Reading an antibody interface on a RelE/ParE family toxin

A tyrosine in one of the target's loops is the landmark of this site, with aspartates close by in the same loop and charged strands and aromatic helix residues around it. The target is a type II toxin-antitoxin system RelE/ParE family toxin from the DPANN group, possibly just one domain of it. All structures and changes in binding here are computational predictions, and none has been checked by measurement.

Target sequence: MKKPVAVIYVGEAKEAHLRLQKIAEEEKSKGITNSDNQRILNSLKQKEEILKSDPQYGDHIPRKYLNRKIIKKYGTDSIWRLEITGFWRALYTLTGDVVEIQALILDIMNHDDYSKLFGYRKK

Starting antibody Fv: VH: EVQLVQSGGGLVKPGGSLRLSCAASGITLSDEEMSWVRQAPGKGLEWVSVIKKSGSTYYADSVKGRFTISRDNSKNTLYLQMNSLRAEDTAVYYCARLVLDPQLTRILDYWGQGTLVTVSS VL: DIQMTQSPSSLSASVGDRVTITCRASQSIVNKLNWYQQKPGKAPKLLIYAADNLESGVPSRFSGSGSETEFTLTISSLHPDDFATYYCQQDALPYSFTFGQGTKVEIK

Modelled complex:
Amino acid sequence: MKKPVAVIYVGEAKEAHLRLQKIAEEEKSKGITNSDNQRILNSLKQKEEILKSDPQYGDHIPRKYLNRKIIKKYGTDSIWRLEITGFWRALYTLTGDVVEIQALILDIMNHDDYSKLFGYRKK
Amino acid sequence: EVQLVQSGGGLVKPGGSLRLSCAASGITLSDEEMSWVRQAPGKGLEWVSVIKKSGSTYYADSVKGRFTISRDNSKNTLYLQMNSLRAEDTAVYYCARLVLDPQLTRILDYWGQGTLVTVSS
Amino acid sequence: DIQMTQSPSSLSASVGDRVTITCRASQSIVNKLNWYQQKPGKAPKLLIYAADNLESGVPSRFSGSGSETEFTLTISSLHPDDFATYYCQQDALPYSFTFGQGTKVEIK
Repeated sequence: MKKPVAVIYVGEAKEAHLRLQKIAEEEKSKGITNSDNQRILNSLKQKEEILKSDPQYGDHIPRKYLNRKIIKKYGTDSIWRLEITGFWRALYTLTGDVVEIQALILDIMNHDDYSKLFGYRKK
Repeated sequence: EVQLVQSGGGLVKPGGSLRLSCAASGITLSDEEMSWVRQAPGKGLEWVSVIKKSGSTYYADSVKGRFTISRDNSKNTLYLQMNSLRAEDTAVYYCARLVLDPQLTRILDYWGQGTLVTVSS
Repeated sequence: DIQMTQSPSSLSASVGDRVTITCRASQSIVNKLNWYQQKPGKAPKLLIYAADNLESGVPSRFSGSGSETEFTLTISSLHPDDFATYYCQQDALPYSFTFGQGTKVEIK
């Protein structure tokens, strides 16, 4: 029997998630039904369910690719990458105890912000 | 030096079963993500399956429900159990290691030598 | 799914020639494009990752370029060892990898 997994948005991810929800709500009130923001939110919902079944679904980022700024920003050197539609990414970490696993969503970012964070440059 | 040595191929009738093996040396499979990729005769490459470090597995739609990727950590060996085989499953099957490169792109950096599976009456 | 289309499907060239192979994605993959070389009867070998990064041990005559939907593999001066089939592969979607159909480089 697998431990239950809780998916929890924290810090910047919580704020980004709330902003996406608010933007999508405004779009729906204007009759917009197929926006990028709505697709991102639907993808996040699908990925939450996947993480509940497999908390190690994402890519565990090797510690050697995490610079000091990243580790300080998120307060951990155990960071996972979760790919979202539209080249958006979430960063998460796994924590918990003998009875529960917590997938803490640390950040949600578009491709440009992700590339900037990791020092990867689009050419 | 990393080596992936494959075995277990052959001729099998439609509806039959076959298990492919991929014995690793120079890496510890329990620490790795491993994949199967196949190539039909004269055709290009097609991804088949992956097993993550956690033991979680993912499959291409064309094989889902019929193929099972697994590993035996005590033998450092990766397996692909293929059931309900069809003519279109005829291919050379490769095992390969899936890793992140320095640009955080997923790559297949080490490959086995390939094993031919022929599904024919 | 993201479809990868290579051109040409085959080409003939002489030792010393400059060879260019193109890979087009059906939608933007940014730079999530790898190149593999495969010789007959052998497993593929990684040449280039993330569009333009040369894998360790790969000769500097190989180079990659491009982004978004159009990518190019270039061999600046063809060697006898380079007669092979070349594949691009997208890594934009997890567990949904797709390869181009391949480009066979043959001796003229």

Numbering is sequential along each chain, with no antibody scheme applied. Binder residues are labelled heavy or light, and unlabelled ones are the target's. Initially, heavy CDR-H2 and light CDR-L3 meet around that tyrosine, Y57, while CDR-H3 reaches from D59 to Y120 and CDR-L1 lies against F87 and H111. Each variant is made from the incumbent, the best design so far, and compared with it.

Variant 1. Light N31D is worth a look, because it is predicted to improve binding. The CDR-L1 asparagine only grazes Y120, and the aspartate has no steady contact, so contacts don't explain the gain. This becomes the incumbent.

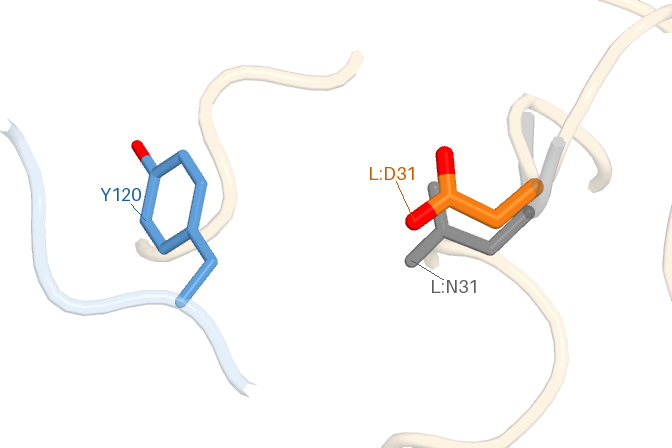
Light N31D near Y120, with the old side chain gray, the new one orange and the target blue. Dashes in these pictures mark polar contacts in a single prediction; a bond that most other predictions lack is treated as absent in the text.

Variant 2. The predicted effect of light P94L on binding is neutral. The CDR-L3 proline brushes Y57 and E83. Leucine packs against Y57, but heavy R106 stops packing on D59, which may offset that. Proline stays.

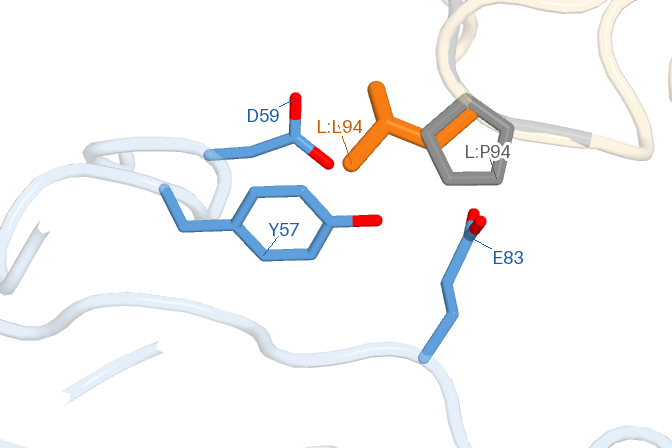
Light P94L with Y57, D59 and E83.

Variant 3. Heavy K52L, Q103E and L104F with light A92L are predicted to reduce affinity sharply. No reliable pose emerges. In the incumbent, heavy K52 hydrogen-bonds to the backbone of Q56, Y57 and G58, which a leucine side chain cannot do. Heavy L104 nestles among I61, Y65, F118 and Y120, heavy Q103 rests on Y120, and light A92 skims E83. The blame can't be divided, and all four are dropped.

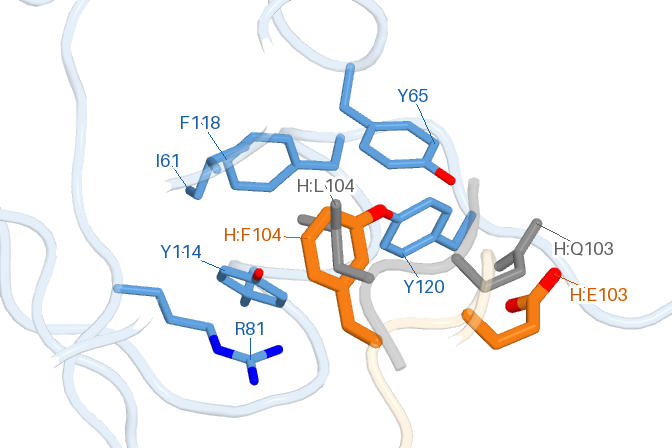
Heavy L104F and Q103E with I61, Y65, R81, F118 and Y120.

Variant 4. Next is light K32D. Predicted verdict: neutral. The CDR-L1 lysine sits near the like charges of R81 and R89, whereas aspartate forms a salt bridge with R89. However, heavy E33 now lies close to D59, perhaps trading one repulsion for another. Lysine stays.

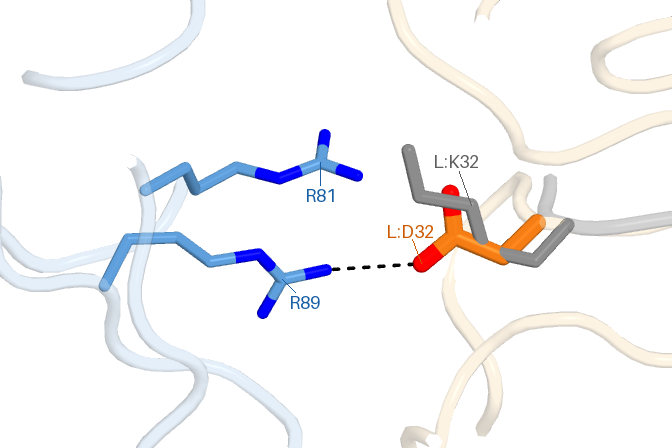
Light K32D with R81 and R89.

Variant 5. Heavy Y58E deserves a look, as it is predicted to impair binding severely. This CDR-H2 tyrosine hydrogen-bonds to D54 and packs on Y57. Glutamate probably loses both roles and brings a negative charge toward D54. The complex can't be placed with confidence, and tyrosine is kept.

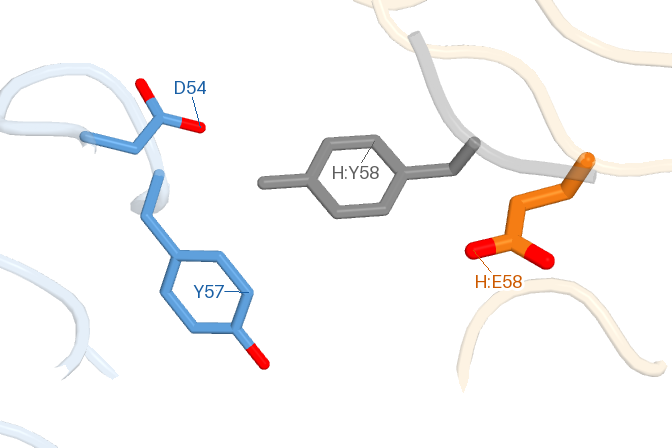
Heavy Y58E with D54 and Y57.

Variant 6. The computed effect of heavy K53Y, D101L and R106S plus light V30F is a large reduction in binding. The pose is unresolved. Heavy R106 in CDR-H3 normally forms salt bridges with D59 and E83, so its loss is a natural suspect. But light V30 also packs on F87 and H111, and heavy K53 and D101 make glancing contacts, so no cause is isolated. None is kept.

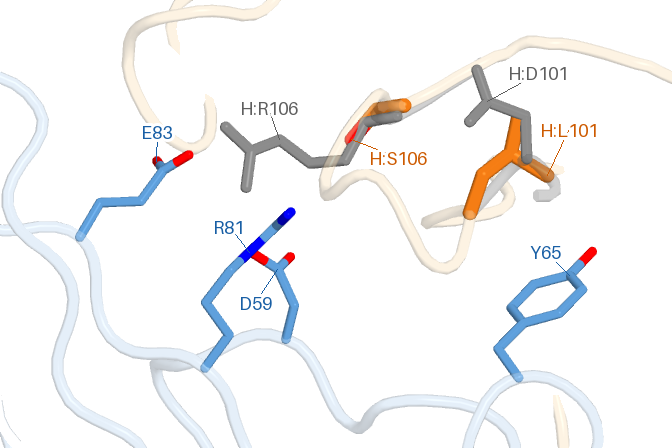
Heavy R106S and D101L laid onto the earlier pose, with D59, Y65, R81 and E83.

Variant 7. Heavy S56R and P102E with light S28V and P94K are predicted to preserve affinity. Heavy R56 turns a hydrogen bond with D54 into a salt bridge, though it approaches the positive K2. Heavy E102 still packs on Y65 and adds a backbone hydrogen bond, while light V28 remains peripheral. Light K94 pairs with D59 and bonds to the backbone of Y57 and G58. Meanwhile heavy K52 loses its bond to G58, light Y95 its bond to Y57, and heavy S54 its packing on Q56. New contacts seem to displace old ones, and the incumbent stands.

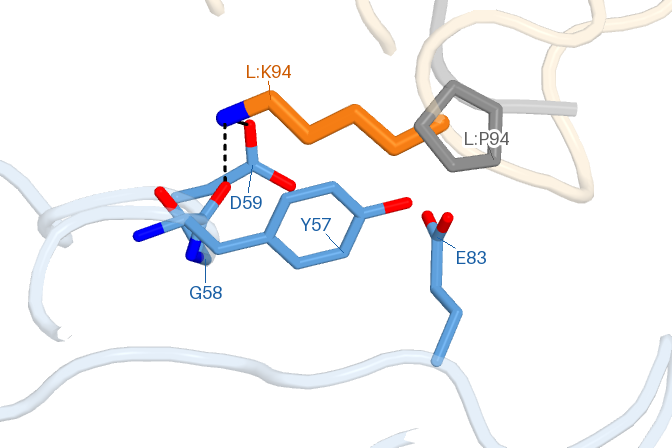
Light P94K with Y57, G58, D59 and E83.

Variant 8. Now light Y95H. Predicted verdict: no real change. Histidine, like tyrosine, packs on Y57 and hydrogen-bonds to its backbone, although heavy R106 loses its packing on D59. Either polar ring appears to serve, and tyrosine stays.

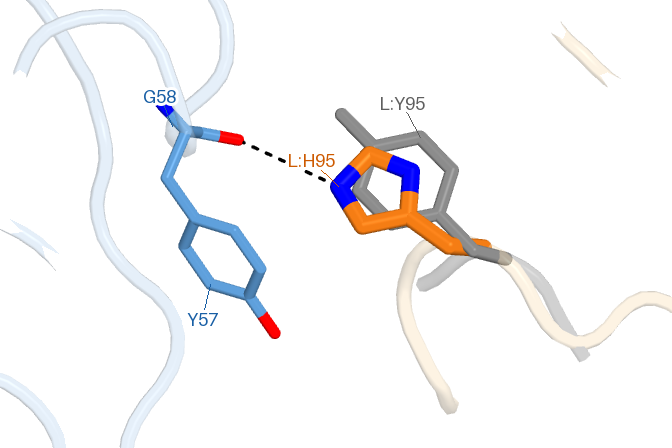
Light Y95H with Y57 and G58.

Variant 9. Heavy S54E, S56N, L100Q and L104Y merit a look, because together they are predicted to impair binding. No dependable pose shows why. The original serines engage Q56 and D54, heavy L100 packs on D59 and P62, and heavy L104 occupies its hydrophobic patch. Making both leucines more polar may hurt, but neither is tested alone here. All are dropped.

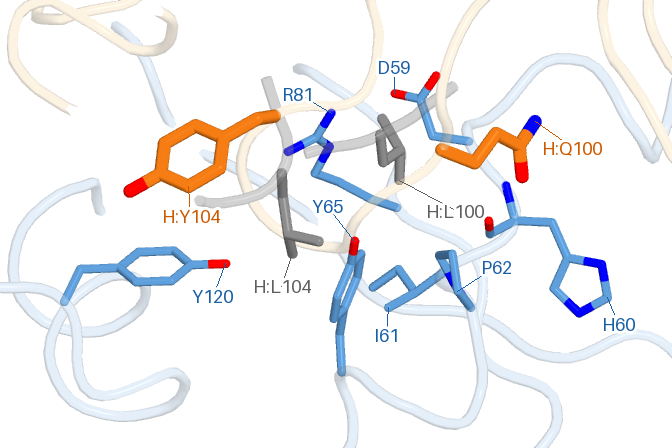
Heavy L104Y and L100Q laid onto the earlier pose, with D59, I61, P62, Y65 and Y120.

Variant 10. The modelled effect of light V30M on binding is neutral. Methionine covers F87 and H111 just as valine does, so the extra length apparently adds nothing. Valine stays.

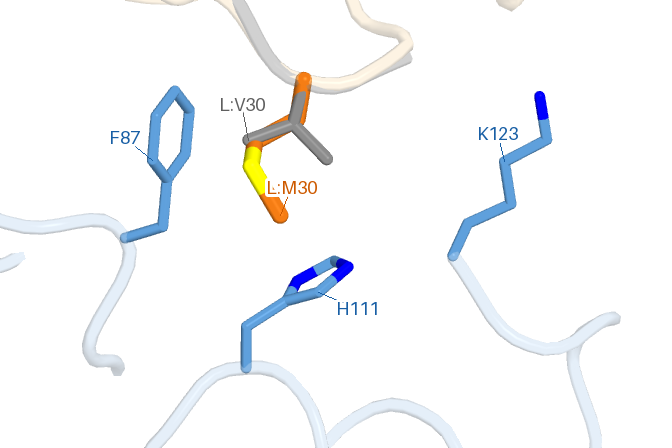
Light V30M with F87 and H111.

Variant 11. Heavy L100R is predicted to reduce affinity greatly. The CDR-H3 leucine packs on D59 and P62, and its backbone bonds to Y65. Arginine might seem a good partner for D59, yet it yields no trustworthy pose. This spot probably needs compact nonpolar packing, so leucine remains.

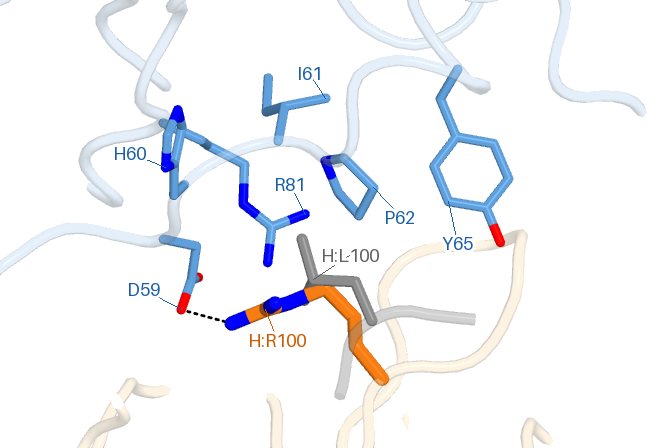
Heavy L100R with D59, P62 and Y65.

Variant 12. Next, heavy K52M. Predicted verdict: a large loss. Methionine is roughly lysine's size but lacks the amino group that bonds to the backbone of Q56, Y57 and G58. The pose becomes uncertain, suggesting that packing alone is not enough, which also fits the leucine in variant 3. Lysine stays.

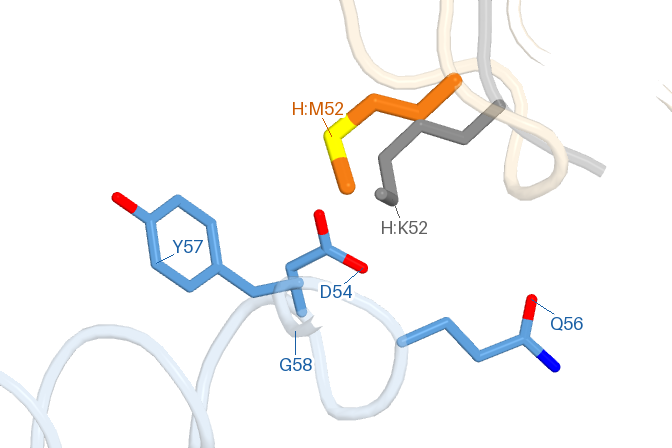
Heavy K52M with Q56, Y57 and G58.

Variant 13. Heavy L98D is worth examining, because it is predicted to impair binding badly. This CDR-H3 leucine has no steady target contact, and the variant has no convincing pose, so contacts offer no explanation. An added negative charge may be unwelcome opposite the acidic loop. Leucine is retained.

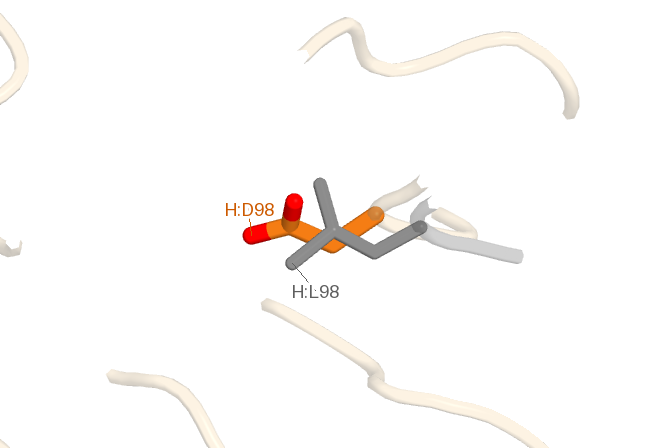
Heavy L98D, with no target residue near enough to draw.

Variant 14. The predicted effect of heavy K53S, S54G, D101S and Q103H on binding is an improvement. Heavy G54 keeps the backbone hydrogen bond to Q56 but gives up serine's packing. Heavy S53 and S101 only brush Q56 and Y65, and heavy H103 touches Y120 less than glutamine does. The contacts don't account for the gain, and no single replacement can claim it. All four enter the incumbent.

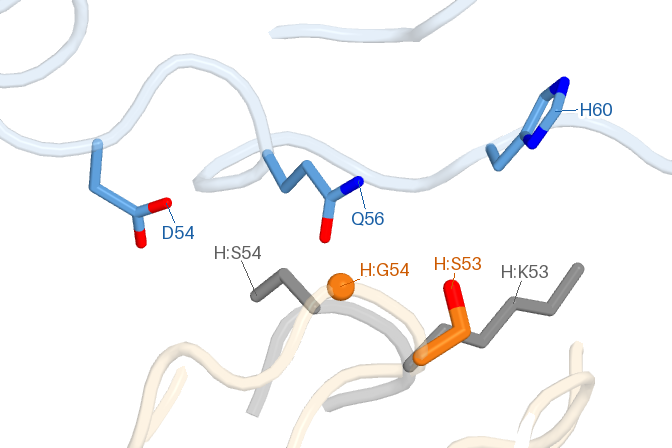
Heavy S54G and K53S with D54, Q56 and H60.

Variant 15. Heavy L98K is predicted to enhance affinity. Where leucine has no steady contact, lysine just reaches D59, without a salt bridge. Since aspartate fares so poorly here, a longer-range attraction to the acidic loop is a reasonable inference. Lysine is carried forward.

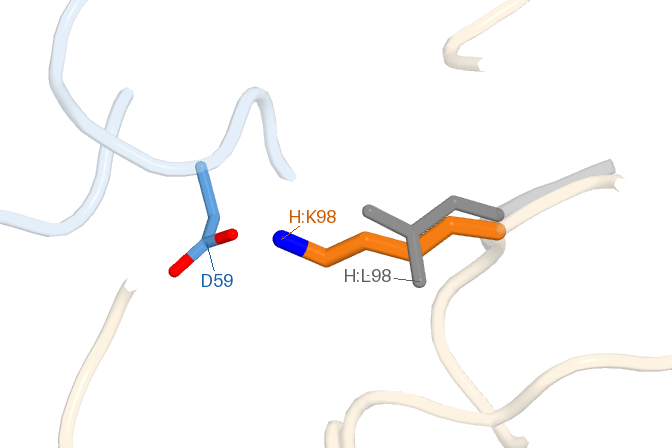
Heavy L98K with D59.

Variant 16. Now heavy S56D and Y58L with light P94F and Y95F. Predicted verdict: a large loss. The replacements remove the hydroxyls of heavy S56 and Y58, which bond to D54, and that of light Y95, which bonds to the Y57 backbone. They also add bulk where light P94 meets E83. With no settled pose, the lost bonds are only a plausible cause. The incumbent stands.

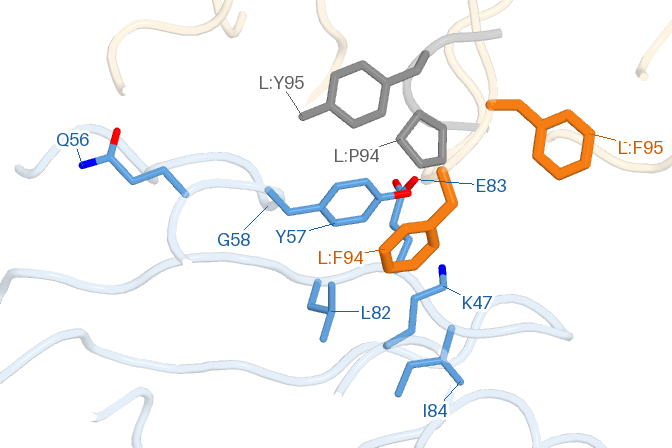
Light P94F and Y95F laid onto the earlier pose, with Q56, Y57, G58 and E83.

Variant 17. Heavy S101E, L104W and R106I with light A92W are worth a look, because they are predicted to impair binding severely. Isoleucine cannot make heavy R106's salt bridges, and tryptophan may overfill heavy L104's patch. Heavy S101 and light A92 have only fleeting contacts to lose. No credible pose separates these effects, and none is kept.

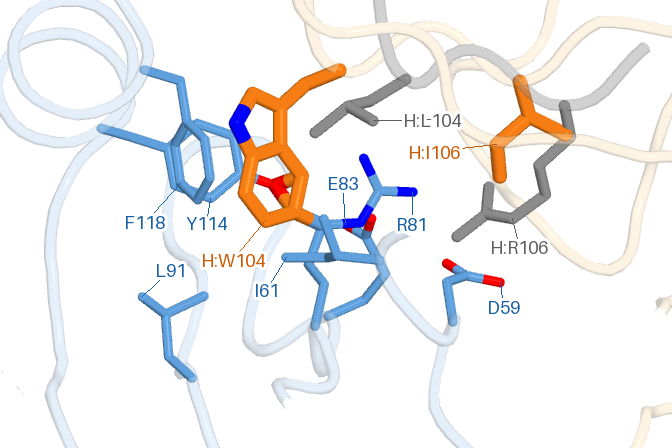
Heavy L104W and R106I with D59, I61, R81, E83 and F118.

The best design overall is variant 15, carrying light N31D and heavy K53S, S54G, L98K, D101S and Q103H. It is predicted to bind far better than the start, with moderate confidence in the modelled interface.

Final sequence: VH: EVQLVQSGGGLVKPGGSLRLSCAASGITLSDEEMSWVRQAPGKGLEWVSVIKSGGSTYYADSVKGRFTISRDNSKNTLYLQMNSLRAEDTAVYYCARKVLSPHLTRILDYWGQGTLVTVSS VL: DIQMTQSPSSLSASVGDRVTITCRASQSIVDKLNWYQQKPGKAPKLLIYAADNLESGVPSRFSGSGSETEFTLTISSLHPDDFATYYCQQDALPYSFTFGQGTKVEIK

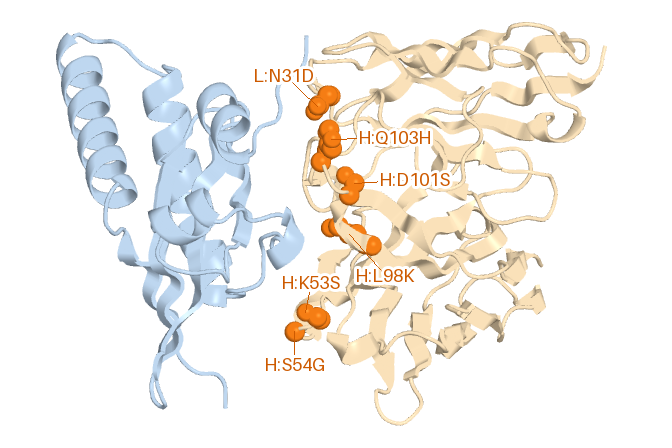
The final complex, target pale blue and binder pale orange, with side chains that differ from the start as orange spheres.

So what does this target want? The predictions favor a lysine at heavy 52 to bond to the loop backbone around Y57, a tyrosine at heavy 58 for D54 and Y57, and a leucine at heavy 100 against D59 and P62. Single replacements support all three. They also favor keeping heavy L104 in its hydrophobic patch and heavy R106 between D59 and E83, though that evidence comes only from combined changes. Heavy 56 suits a hydrogen-bond donor for D54, light 95 a polar ring, and light 30 a modest hydrophobic side chain.

The predicted gains come from the margins, including a positive charge at heavy 98. Avoid acids at heavy 58 and 98, a nonpolar residue at heavy 52 and arginine at heavy 100, and don't assume that an extra salt bridge improves predicted binding.